# Tuning a minibinder against a valyl-tRNA synthetase arm domain

The target is a protein from Strongyloidea nematodes that contains a valyl-tRNA synthetase tRNA-binding arm domain. The sequence used here may be just one domain of it.

Target: MTPRSMKQVTTGPRQPIAAVFKANAAITPQEQLQKKIDKIKLKLTEIAKLEERINSGDIIPLPNQVAKVNRKTEYENEIEKLTEEMEKL

Starting 68-residue minibinder: PSLLDIIIMISDIFDRAEYMLETTGDRRATLAFFRRNMRPYSRYEKEAREEYEDKPDGREFISIILNQ

Predicted complex (target, then binder):
Amino acid sequence: MTPRSMKQVTTGPRQPIAAVFKANAAITPQEQLQKKIDKIKLKLTEIAKLEERINSGDIIPLPNQVAKVNRKTEYENEIEKLTEEMEKL
Amino acid sequence: PSLLDIIIMISDIFDRAEYMLETTGDRRATLAFFRRNMRPYSRYEKEAREEYEDKPDGREFISIILNQ
């Protein structure tokens, strides 16, 4: 079934005006999803390093750090979901 | 130390400062703690600040720490 929202439309809009300054902040839906994915990947890397330091005895984790580690699976699931959403774009 | 290692050390400082503010409510003490611990990483503070400013949930903490 062909996606009806496939507007292969001319999305390369011309913006010769002052809007150029805001174009750097205006991102496509794909770039927006990728930015979210990258932030969560960084959080997972932070969690992995935090786990490593806890297991080696380098630190005693604070309650908010324990909570961060406990959300690892949630972050992994969110990345999977966002990746699927990006593939539909 | 890699850039990633530095980011992780800075993340720990933010976690500890956030916890201190949450548990004590003492903004001056939290800021003093944060400044002291960020001193070795001051070259990277701008990048770390930008990363935390993007968090909707953490904006109040970031505003308190970075504007004080």

The site is mostly helical and rich in positive charge, with target residues K39, K43, K49, R53, K68 and R71. Among them lie acidic E46, nonpolar L42, L62 and P63, and polar T45, N64, Q65 and Y75.

At the start, the binder's first helix lays L4, I8, R16 and Y19 against this surface, while its S11, D12 and D15 make polar contacts. Binder D54, in a loop, pairs with target K39.

Every structure and binding effect here is computed rather than measured. Each design adds mutations to the incumbent, the best binder so far.

## The first helix and the loop

Could L4E+E18K+R49F cost the binder some of its grip?

Result: Yes, the predicted grip loosens. Binder L4 rests against target T45, whereas glutamate finds no lasting partner, and neither do the new K18 and F49. Like charges also meet: binder D15 nears target E46, and binder K55 nears target K68. Lost packing and repulsion may both contribute.

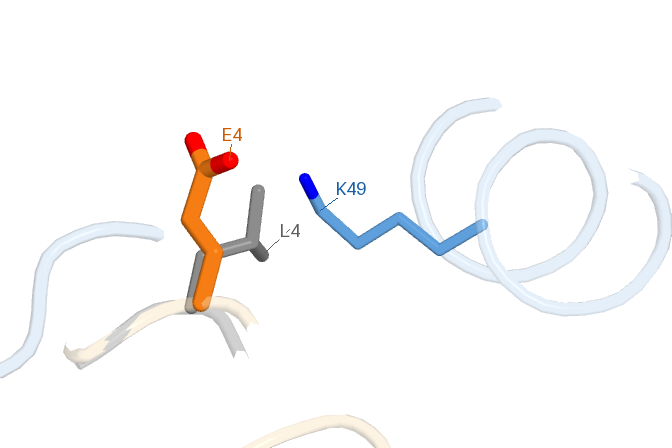
L4E near target K49, with the old binder laid onto the new pose, the old side chain gray, the new one orange and the target blue. Throughout, dashed lines are the polar contacts of just the one model drawn; the text goes by what most predictions agree on, which may be fewer bonds.

What does R28K+Y41F+K55D do to affinity?

Result: It raises predicted affinity, and this design becomes the incumbent. In the binder's loop, K55 only grazes target K43, but aspartate forms a salt bridge with it. The pose shifts, bringing binder D57 to target K43 and Y75, while target K39 trades its bridge to binder D54 for a backbone hydrogen bond with binder E51. Positions 28 and 41 make no steady contact, so the charge reversal is the likeliest cause, though it is not isolated.

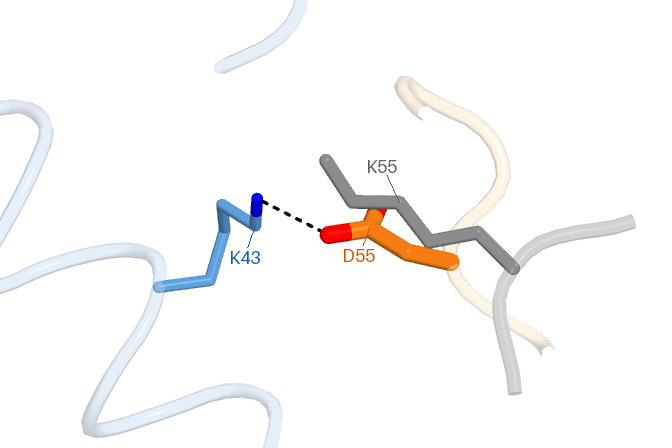
K55D beside target K43, with the old binder laid onto the new pose.

Would dropping L4A+R16T+E47K from the panel mean missing a better binder?

Result: No, predicted binding declines sharply. In the incumbent's first helix, L4 leans on target T45 and R16 on target L62, while third-helix E47 has no steady partner. Shortening those first-helix side chains may remove support, but the variant cannot be placed reliably, so its contacts are unknown.

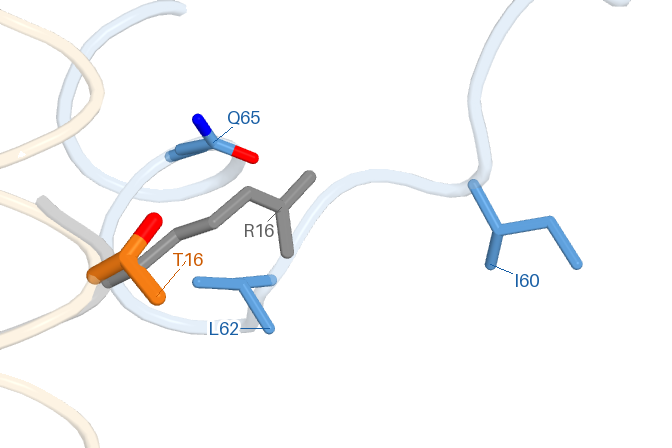
R16T laid onto the earlier pose, near target I60, L62 and Q65.

Would D15S+D54R+D55W be a gain or a loss for binding?

Result: A large predicted loss, with no dependable binding pose. Binder D15 had hydrogen bonds to target N64 and Q65 and a salt bridge to K68. In the loop, D55 paired with target K43 and D54 brushed target K39. Removing acids that face lysines plausibly hurts, though the blame cannot be divided.

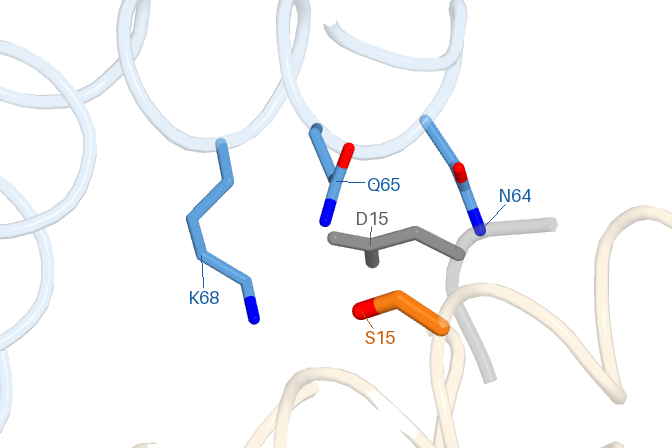
D15S with target N64, Q65 and K68.

## The target's leucines and their surroundings

Does the F33Y+R43L+E47W variant bind less well than the incumbent?

Result: No, it is predicted to bind better, and all three mutations carry forward. Where binder E47 had no steady contact, tryptophan settles against target L42, and the pose shifts. Covering a leucine with a broad aromatic ring could explain the gain. Binder positions 33 and 43 stay out of steady contact but may help indirectly.

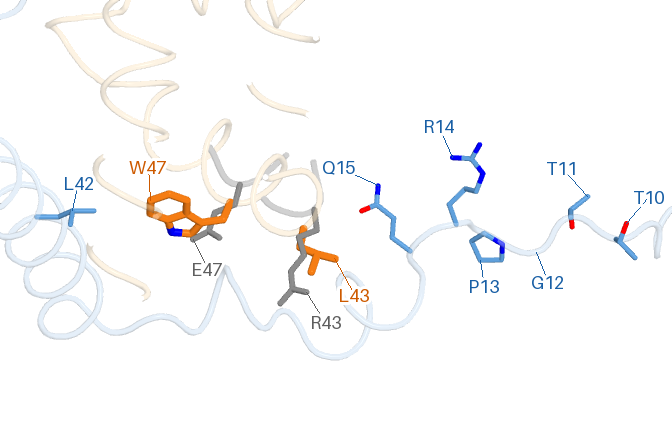
E47W and R43L, with target L42 and the stretch from T10 to Q15.

Does R16T reduce binding?

Result: Yes, predicted binding falls steeply. Binder R16 lies against target L62, and with threonine there, no convincing pose emerges. Arginine's long hydrocarbon stem probably offers a reach that threonine lacks. This mutation alone might also account for the earlier loss with L4A+R16T+E47K.

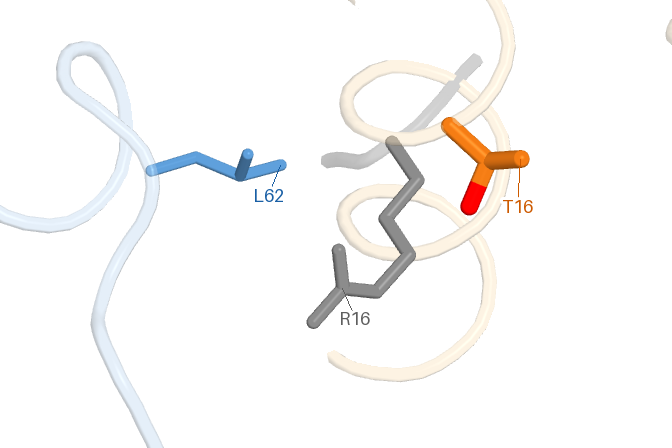
R16T laid onto the earlier pose, beside target L62.

Could L4A+E18R+S63A cost the binder some of its grip?

Result: Yes, the modelled grip loosens. Binder L4 now touches target T45 and K49, and alanine holds neither. E18 only skimmed target N64, while arginine puts a positive charge near target K68. Position 63 of the binder has no steady contact either way, but its D57 loses target K43 and Y75.

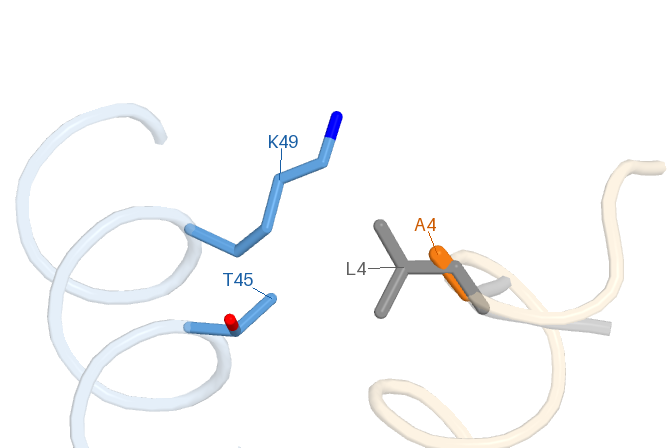
L4A with target T45 and K49.

## Around target K68

What does G58L do to affinity?

Result: It raises computed affinity, giving a new incumbent. Neither glycine nor leucine at this loop position steadily touches the target, so direct contacts do not explain the gain. The pose shifts, with binder D57 now lying against target K68 and binder S11 losing its hydrogen bond to that lysine. Leucine may restrict the flexible loop to a useful shape.

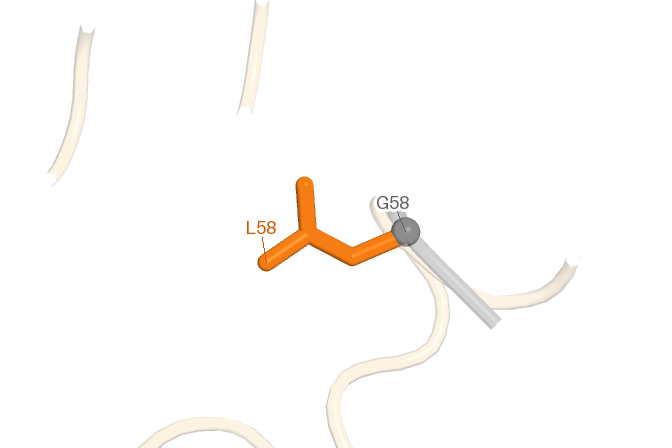
G58L, with no target residue close enough to be drawn.

Would passing over S11K+D12E+E18D mean missing a better binder?

Result: No, predicted binding is far weaker. Lysine keeps binder S11's contact with target E46 but brings like charge close to target K68. E12 retains the hydrogen bond to target Q65 and adds a salt bridge to R53, while position 18 still only grazes target N64. Binder Y19 slips off N64 as the pose moves. Repulsion may outweigh the new bridge.

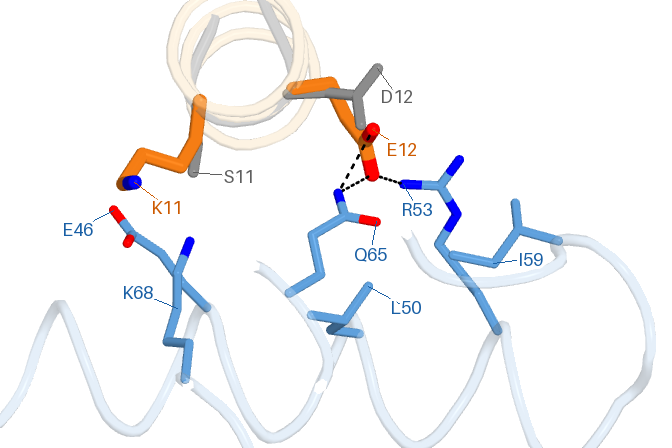
S11K and D12E near target E46, R53, Q65 and K68, with the old binder laid onto the new pose.

Would D57I be a gain or a loss for binding?

Result: A large predicted loss. Binder D57 forms salt bridges with target K43 and R71, rests on K68 and hydrogen-bonds to Y75. Isoleucine keeps none of this. The pose shifts, and binder E51, Y52 and D55 lose target L42, E46 and K43 respectively. The small acid appears to anchor the loop within this basic patch.

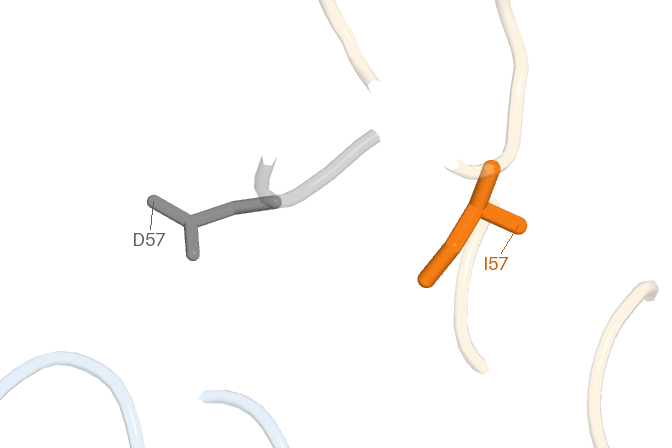
D57I, with the old binder laid onto the new pose and no target residue close enough to be drawn.

## Along the binder's helices

Does the Y19Q variant bind less well than the incumbent?

Result: Yes, far less well in the prediction. Binder Y19 spreads across target L62, P63 and N64, but glutamine reaches only L62. In the shifted pose, binder E51 leaves target L42, and binder D57 loses target K43 and Y75. The ring's broad surface seems to help seat the whole binder.

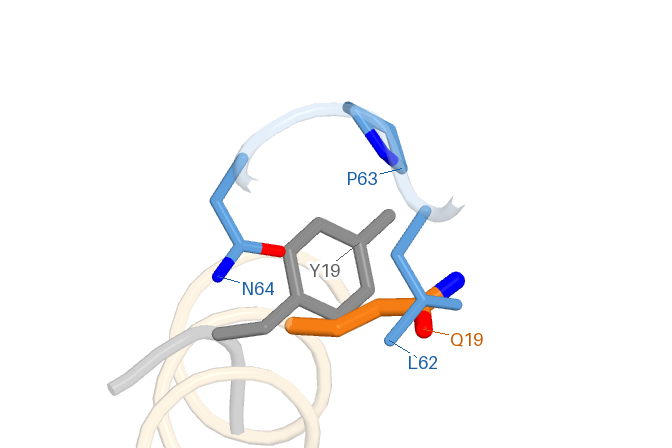
Y19Q with target L62, P63 and N64.

Does L4Q+S11K+E22Q reduce binding?

Result: Yes, modelled binding drops greatly. Binder Q4 meets target K49 more fully than leucine did, while position 22 loses a faint touch on target N64. K11 gains a salt bridge to target E46 but sits near the target's positive K43 and K68. The pose shifts, taking binder I7 and W47 off target L42. Lysine again looks ill suited to position 11, though it is never tested alone.

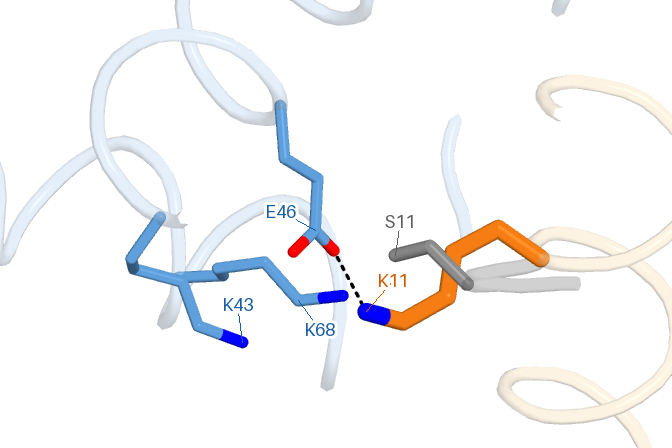
S11K among target K43, E46 and K68.

Could Y19V+E50Y+E51W cost the binder some of its grip?

Result: Yes, the predicted grip loosens greatly. On the third helix, Y50 keeps the backbone hydrogen bond to target K39 and adds packing there, and W51 extends from target L42 to K39 and K43. But V19, like glutamine before it, holds only target L62. Binder Y52 also loses target E46, and D57 comes off target K68. The added bulk apparently cannot make up for these losses.

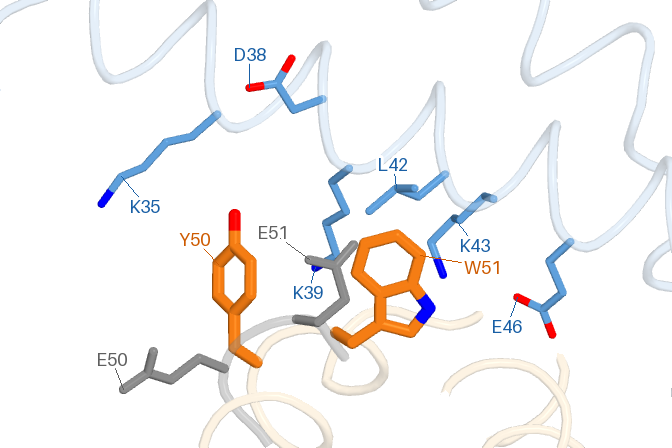
E51W and E50Y near target K39, L42, K43 and E46.

## The loop and the first helix's polar face

What does D12K+E18K+D57E do to affinity?

Result: It reduces expected affinity severely, leaving no trustworthy pose. In the incumbent, D12 hydrogen-bonds to target Q65, E18 brushes target N64, and D57 sits in the basic patch. New lysines may be repelled by this positive surface, and glutamate may be too long at 57, but the effects cannot be separated.

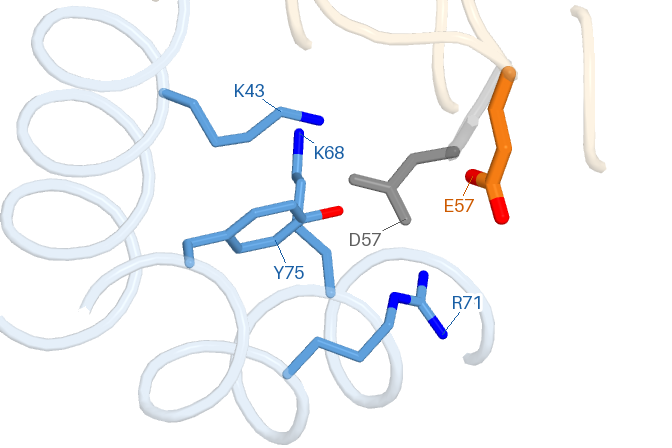
D57E laid onto the earlier pose, among target K43, K68, R71 and Y75.

Would leaving out I8Q+E51I+D57Y mean missing a better binder?

Result: No, predicted binding declines. Binder position 8 moves from target E46 and K49 to R53, while I51 keeps the contact with target L42. Y57 gives up aspartate's salt bridges but lies against target R71 and hydrogen-bonds to E74. These contacts, with new polar ones from binder S11, D12 and E18, may explain why the loss is milder than with D57I.

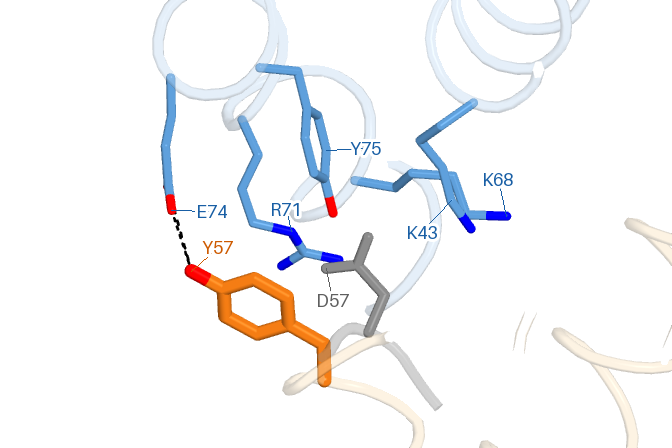
D57Y with target K43, K68, R71, E74 and Y75.

Would L4R+D5N+D55N be a gain or a loss for binding?

Result: A predicted loss. Binder position 4 stays marginal, grazing target T45, and position 5 has no steady partner either way. Neutral N55 cannot keep the salt bridge to target K43, and binder D57 loses its hold on target K43 and K68. The loop's lost charge is a plausible cause, despite a new bridge from binder D12 to target R53.

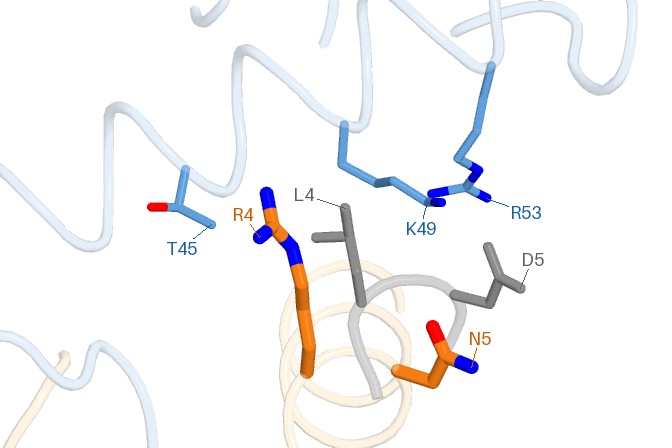
L4R and D5N near target T45, K49 and R53.

## The whole interface

The best design is the incumbent established by G58L. It carries R28K+F33Y+Y41F+R43L+E47W+K55D+G58L and is predicted to bind far better than the start, with a confidently modelled interface.

Final sequence: PSLLDIIIMISDIFDRAEYMLETTGDRKATLAYFRRNMRPFSLYEKWAREEYEDDPDLREFISIILNQ

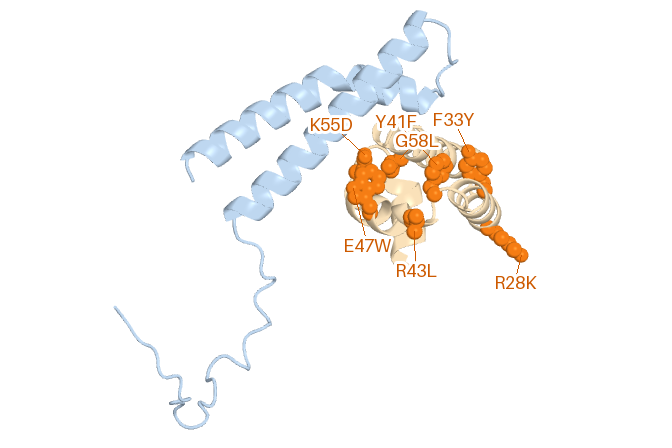
The final complex, with the target pale blue, the binder pale orange and side chains that differ from the start as orange spheres.

The predictions favor a binder with an acidic loop: aspartate at 55 for target K43, and at 57 for target K43, K68, R71 and Y75. Next door at 58, they prefer leucine to glycine. On the first helix, they favor long R16 against target L62 and aromatic Y19 across target L62, P63 and N64. Single mutations support the choices at 16, 19, 57 and 58.

Evidence from combined mutations is less direct, but supports D55, acids at 12 and 15 facing target Q65 and K68, nonpolar I8, and W47 over target L42. The predictions argue against adding positive charge at binder positions 11, 12 or 18, shrinking 16 or 19, and trading the loop's acids for neutral or bulky side chains.